Side-chain recognition of an archaeal DRTGG domain by a minibinder

The target is a DRTGG domain protein from Archaea.

Target sequence: MRDYETMLGEIFGLDAICCIYEYPEPVTLSNFMNKIGASAVFGNIDISIYGYTIIDSAKAIIELHPDQFQKIYGRSTARALIFTGVTSGKSAMVAVRVTNLKPGAVVLQGLNASDVDPVAVRIAEIENIPLLTTPISSEEITTVLNIR

Starting binder, 74 residues: MNLENLSVEELKELARKLKSYVFNGGSAEEHAGLSSDEFFEIFREILRAFGGSDLTDEAVFDEALDKAIAFVEQ

Modelled complex:
Amino acid sequence: MRDYETMLGEIFGLDAICCIYEYPEPVTLSNFMNKIGASAVFGNIDISIYGYTIIDSAKAIIELHPDQFQKIYGRSTARALIFTGVTSGKSAMVAVRVTNLKPGAVVLQGLNASDVDPVAVRIAEIENIPLLTTPISSEEITTVLNIR
Amino acid sequence: MNLENLSVEELKELARKLKSYVFNGGSAEEHAGLSSDEFFEIFREILRAFGGSDLTDEAVFDEALDKAIAFVEQ
């Protein structure tokens, strides 16, 4: 109890995490991609996800303790991690590479496929994780996923 | 491991192991004998050593990472 409440307090005090959402039923990655206008740079998109997490890439890496970073996966690692504030995708994919838990898919928000650094694609290949991009703003993603 | 007291050569060797792990297949244990949690902390310390300002800015983060890679290639 005490340790769980302490961890939640630490996470809620940080700007790095926008939201963590759990789907009541799994959603196909293709349907999720259609909602956020995403395209695949790499990987097999014939999967389902149980949720998504929206996080600022550099803030999450620098500010979250490893135990807090693990919490971005919510109830299931079979989820999309949506990294905002990215310029090339290197930070996001290096973070995925150096952490123990791996997501079902990675979304680089605010980029077109041509903006993705080859390092990020290489890491996605090594990890065998779908790497997606969407050019829409973080505000637009929040709007379309929140259904408000 | 105490990252605060690393020599330049020790830091360079850790950066090489991180680069090897990041860009090649296999486990953190195979590349450096460290757990993933230990690698995550080493990664952040390497970035801090090469960062000159706010690492929560993504452009600063990317530059620090590029500097770390260039350092090990000297």

The site combines nonpolar helical residues of the target, including I61, I62, V94 and V98, with a loop running from G85 to G89 and the basic side chains K90 and R97. All structures and binding outcomes here are predictions, with no measured affinities behind them. Each mutant is compared with the parent, the best design up to that point. Replacements always refer to the binder.

1. Y21E + L65G sharply reduces predicted binding. In the parent, Y21 of helix 1 lies against target R97 and V98 and hydrogen-bonds to R97, while L65 of helix 3 grazes target K90 and V94. The mutant has no reliable pose. Glutamate gives up the aromatic surface and glycine tends to weaken helices, so either could be responsible.

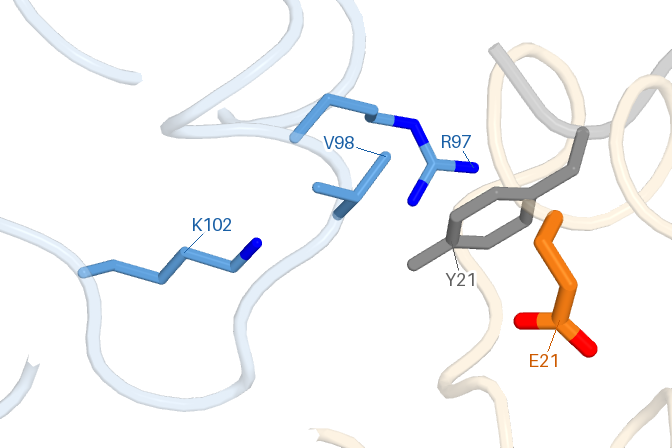
Y21E beside target R97, V98 and K102, with the old side chain gray, the new one orange and target residues blue. These views use one predicted model apiece and draw its polar contacts as dashes; the text counts only contacts that most of the models share.

2. D57E + E58P leaves predicted binding essentially unchanged. Binder loop residue 57 loses a marginal contact with target A58. Proline, at the start of helix 3, keeps the glutamate's contact with target G85 but not those with V86, T87 and S91. Gains elsewhere, such as binder L47 against target I62, may compensate. The parent stays.

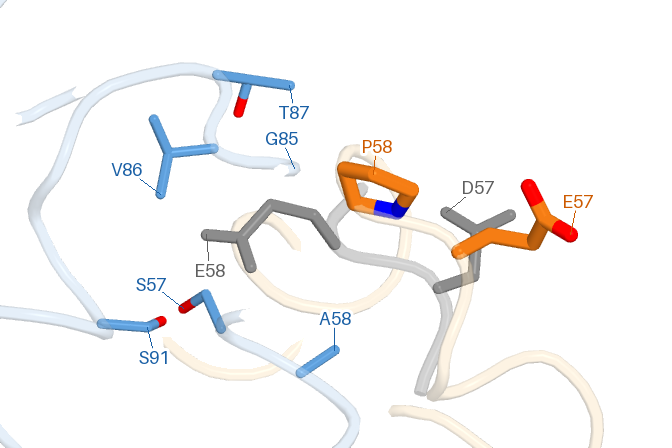
E58P and D57E with target S57, A58, G85, V86, T87 and S91.

3. With F23V + S36Y, computed binding goes down. The parent's F23, in helix 1, rests on target V119, and its S36, in helix 2, on target N100. The mutant cannot be placed with confidence, so the effects of shrinking one side chain and enlarging the other remain entangled.

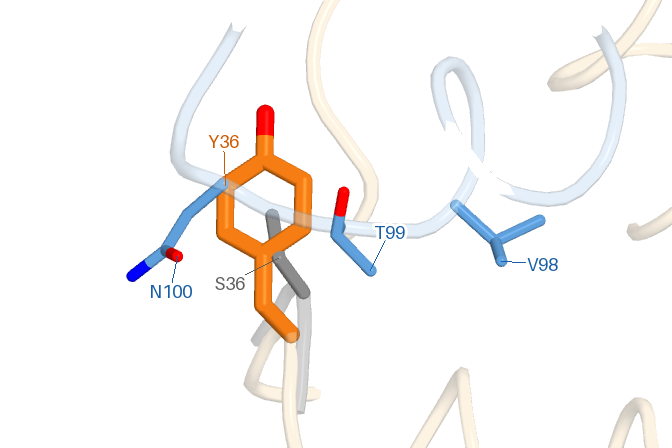
S36Y near target V98, T99 and N100.

4. T56L + D62L is expected to reduce affinity greatly. Binder loop residue T56 touches target K59, I62 and E63, while D62 of helix 3 hydrogen-bonds to target T87 and S88 and lies against K90. Leucine cannot supply those bonds, a plausible cost, although no dependable pose emerges to confirm it.

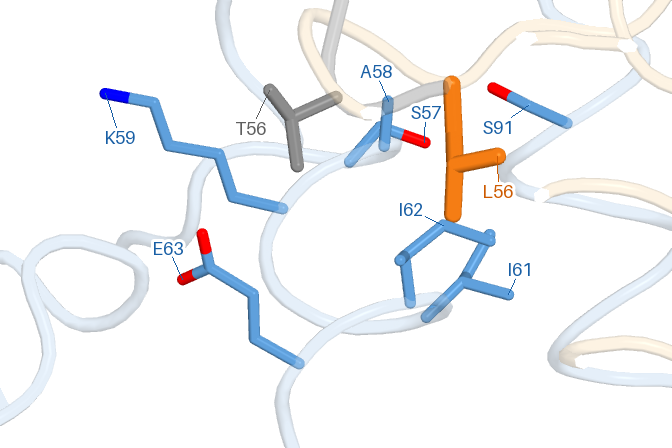
T56L laid onto the parent's pose, with target residues including K59, I62 and E63.

5. F40Y + E41L, both in helix 2, makes no appreciable difference to computed binding. The tyrosine keeps the phenylalanine's contacts with target I61, P66, V98 and T99, loses F69, and hydrogen-bonds to the backbone of I61 and L64. Leucine meets target P66 as glutamate did. New hydrogen bonds need not bring a net gain, and the parent is retained.

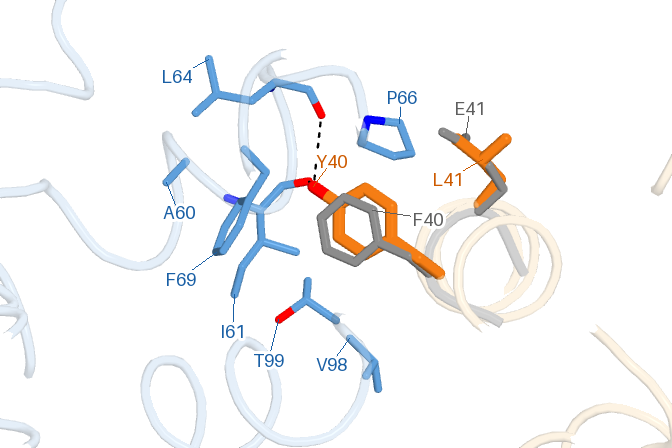
F40Y and E41L with target residues including I61, L64, P66, F69 and V98.

6. Predicted binding falls steeply with Y21W + D62R, and the pose becomes uncertain. Tryptophan puts a bulkier ring where tyrosine met target R97 and V98. Arginine replaces the acid that bonded to target T87 and S88, bringing positive charge near K90. Crowding and repulsion are both possible causes.

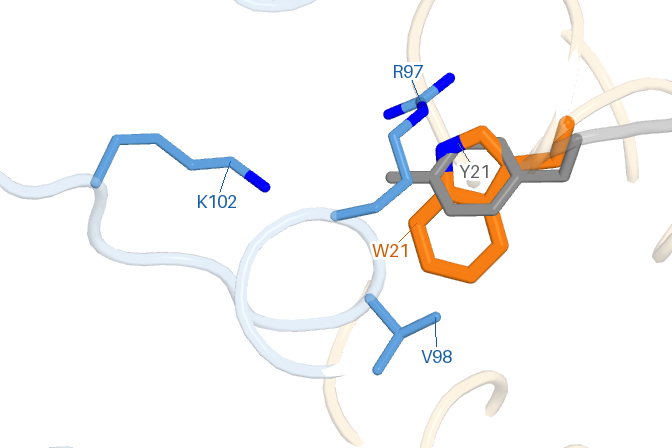
Y21W beside target R97, V98 and K102.

7. For D54N, predicted binding is unchanged. Neither side chain at this binder loop position makes a lasting contact with the target, so the charge appears to matter little. The replacement is not carried forward.

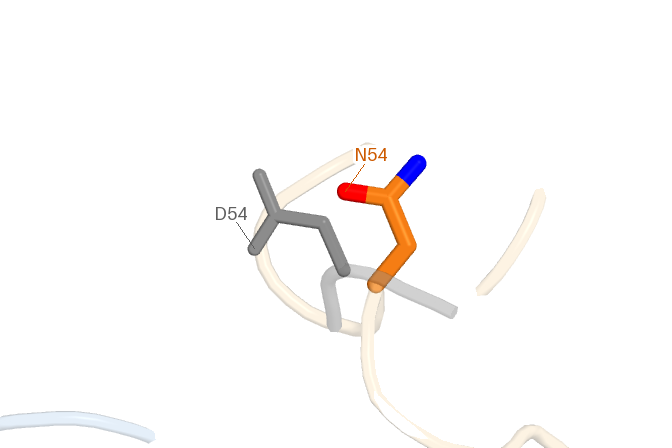
D54N, with no target residue close enough to be drawn.

8. R44N makes computed binding go down. From helix 2, the parent's arginine hydrogen-bonds to the backbone of target I61, I62 and L64. Its long, donor-rich side chain suits exposed carbonyls near a helix end. Asparagine is probably too short to substitute, though the mutant's placement is unresolved.

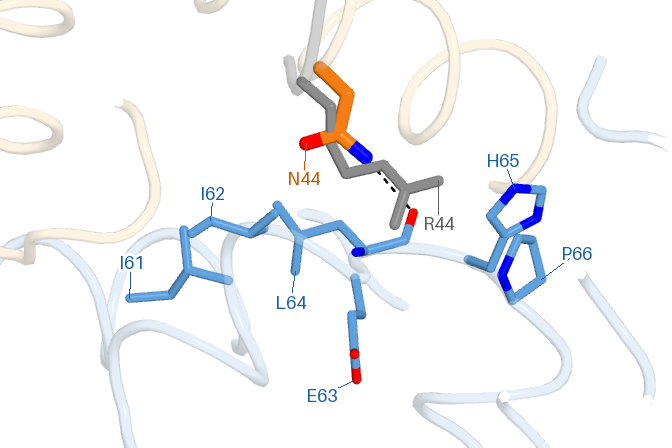
R44N beside target residues I61 through P66.

9. E58Q + D62P is expected to reduce affinity, and yields no trustworthy pose. Both acids of helix 3 face the target's G85–G89 loop, with E58 bonding to target S91 and D62 to T87 and S88. Glutamine removes a charge, while proline removes a hydrogen-bonding side chain and may distort the helix.

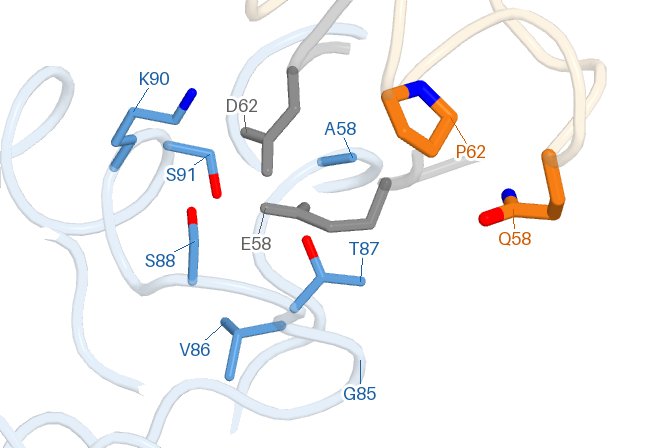
E58Q and D62P laid onto the parent's pose, with target residues including T87, S88, K90 and S91.

10. With D57F, predicted binding is reduced. The parent's loop aspartate only brushes target A58, and the mutant has no well-defined pose, so contacts do not explain the loss. A large hydrophobic group may be ill suited to this loop just before helix 3.

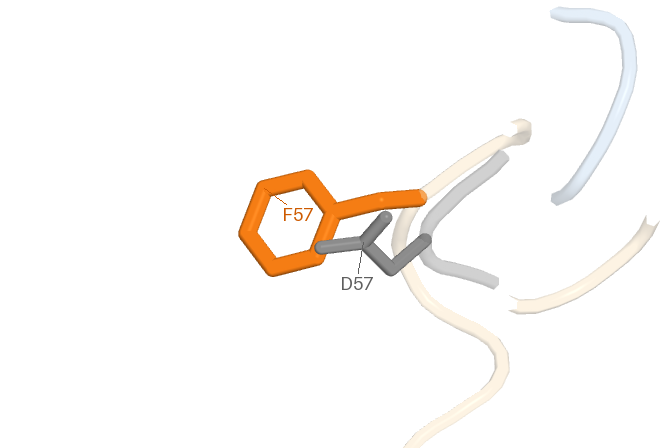
D57F, with no target residue within drawing range.

11. R44W also lowers computed binding and leaves the pose in doubt. Tryptophan is large, but its rigid ring is unlikely to reproduce arginine's bonds to the backbone of target I61, I62 and L64. Together with R44N, this suggests that the position needs both reach and hydrogen-bond donors.

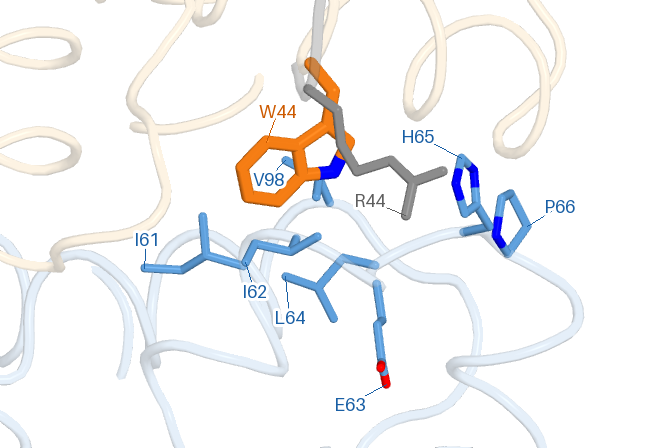
R44W with target residues I61 through P66 and V98.

12. Predicted binding is reduced by Y21F + D66P. Phenylalanine keeps the ring that faces target R97 and V98 but lacks the hydroxyl. Proline eliminates the salt bridge from binder D66 to target K90 and may disrupt helix 3. With no credible pose, neither replacement can be singled out.

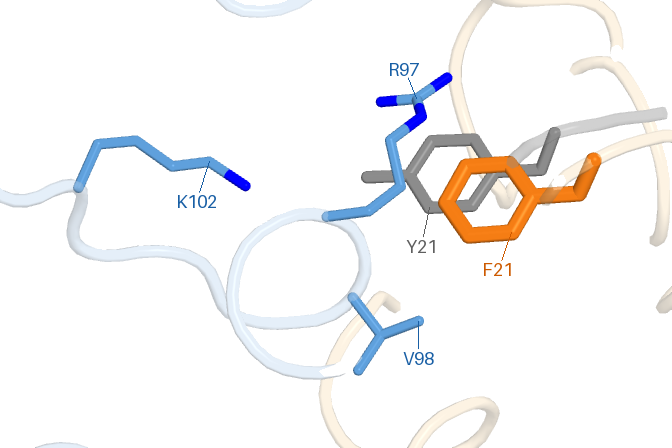
Y21F beside target R97, V98 and K102.

13. S36Y + D57S is expected to enhance affinity greatly, and the mutant becomes the parent. Where serine touched only target N100, tyrosine spreads across V98, T99 and N100. Binder residue 57 still just skims target A58. Elsewhere, binder F39 gains target V98, F43 gains A95, and E58 bonds to the backbone of T87, while a few other contacts lapse. The broader ring is an attractive explanation, but S36Y also appeared in mutant 3, where predicted binding fell, so the credit belongs to the pair.

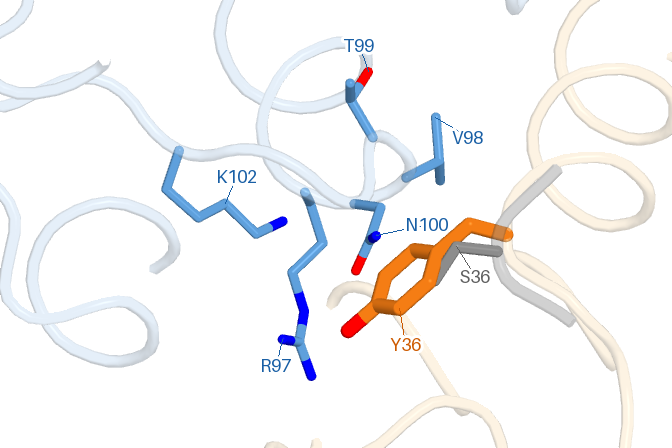
S36Y with target R97, V98, T99, N100 and K102.

14. Computed binding goes up with F23L, which is carried forward. Leucine in helix 1 rests on target V119 just as phenylalanine did, so the contacts do not account for the gain. It may simply fit this nonpolar spot better than the ring.

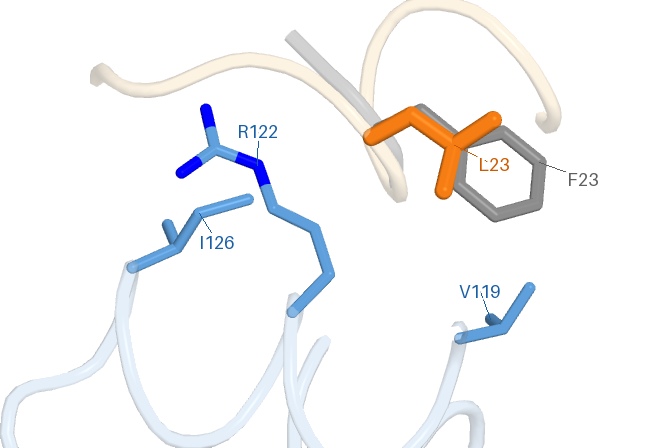
F23L near target V119, R122 and I126.

15. With Y21F + F61L, predicted binding is improved, giving a new parent. F21 loses the tyrosine's side-chain hydrogen bonds to target R97, but keeps its own backbone bond and its packing on R97 and V98. L61, in helix 3, meets the same target residues as the phenylalanine: A58, I61, I62 and S91. New backbone bonds join binder A59 to target T87 and binder D62 to target S91, hinting that helix 3 seats better. Neither replacement is isolated, but the hydroxyl at position 21 is evidently dispensable here.

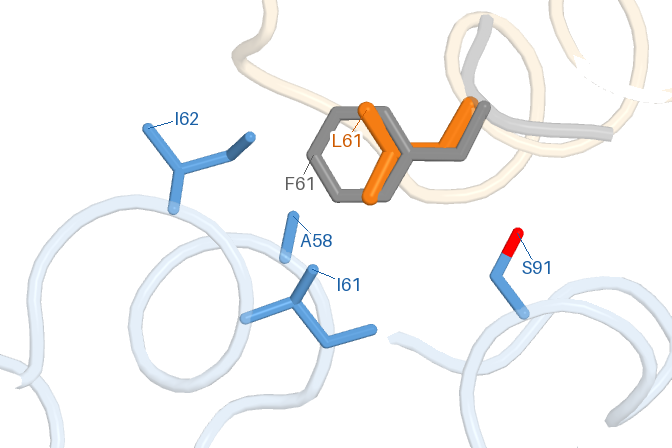
F61L with target A58, I61, I62 and S91.

16. F21Y + V22I sends computed binding down. The tyrosine regains a hydrogen bond to the backbone of target R97. Next to it in helix 1, isoleucine keeps valine's contacts with target V94 and R97 but loses I123. The larger side chain may fit less well, or the hydroxyl may be a liability.

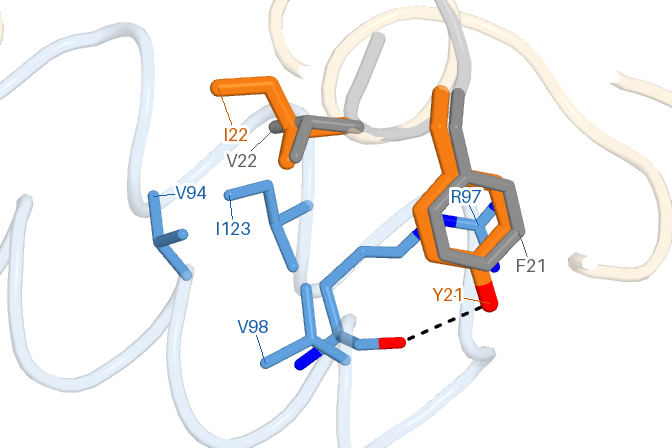
V22I and F21Y with target V94, R97, V98 and I123.

17. L55R + L65K brings a large drop in predicted binding. In the parent, loop residue L55 covers target I62, and L65 of helix 3 lies against target S91. Neither charged substitute holds a stable contact, and binder E58 loses its bonds to the backbone of target T87, S88 and G89. The leucines probably help hold this part of the binder in place.

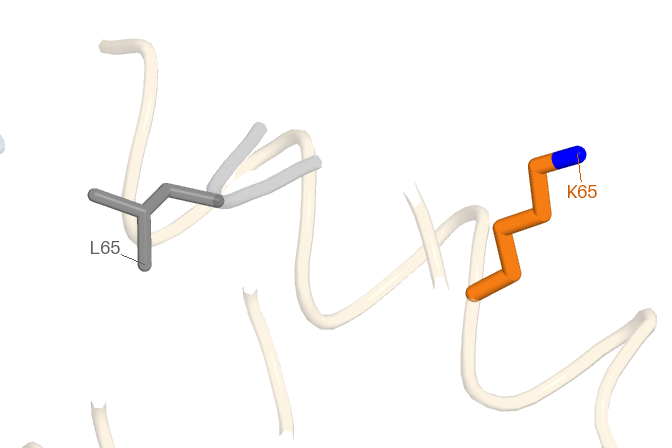
L65K, with the parent laid onto the new pose and no target residue near enough to be drawn.

18. F39E + E58K is expected to reduce affinity. Glutamate in helix 2 still touches target V98, but offers charge to a nonpolar partner. The parent's E58 bonds to target S57 and the backbone of T87, S88 and G89, whereas lysine merely lies against T87. Backbone NH groups in such a loop can cradle a carboxylate but not an amine, although either replacement could contribute to the loss.

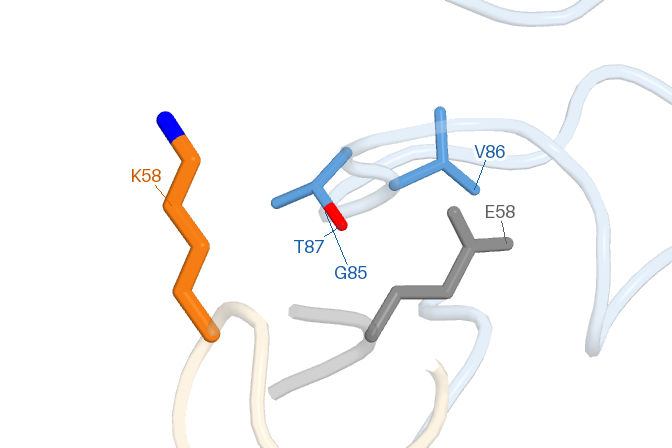
E58K near target G85, V86 and T87, with the parent laid onto the new pose.

The best design is mutant 15, which carries Y21F + F23L + S36Y + D57S + F61L. Its predicted binding is far better than that of the starting binder, and its interface is modelled with confidence.

Final sequence: MNLENLSVEELKELARKLKSFVLNGGSAEEHAGLSYDEFFEIFREILRAFGGSDLTSEAVLDEALDKAIAFVEQ

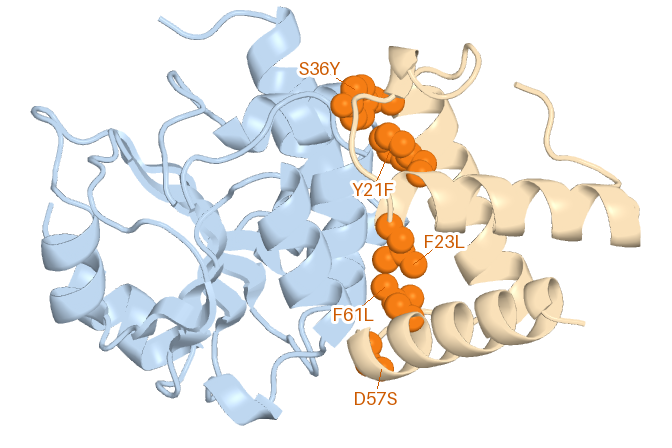
The final complex, with the target pale blue, the binder pale orange and side chains that differ from the start as orange spheres.

The predictions favor a nonpolar center bordered by well-placed polar groups. Binder aromatics F21, Y36, F39 and F40 surround target V98, and F43 covers target I61, V94 and A95. Leucines at binder positions 47, 55 and 61 meet target I62, with L65 against target S91. Moderate aliphatic side chains are favored at binder positions 22 and 23, although L23 has no steady contact in the final model, and a small serine suits position 57.

At the border, the models favor arginine at binder position 44 for the backbone of target I61 and L64, and acids at 58, 62 and 66 for the target's T87–S91 stretch, including K90. The binder's backbone at 21, 24 and 26 holds target R97. Shortening R44 or making it aromatic is disfavored, as is phenylalanine at 57. On the less certain evidence of paired replacements, it is also best to avoid charge at the nonpolar positions, basic residues at 58 or 62, and proline or glycine beyond the start of helix 3.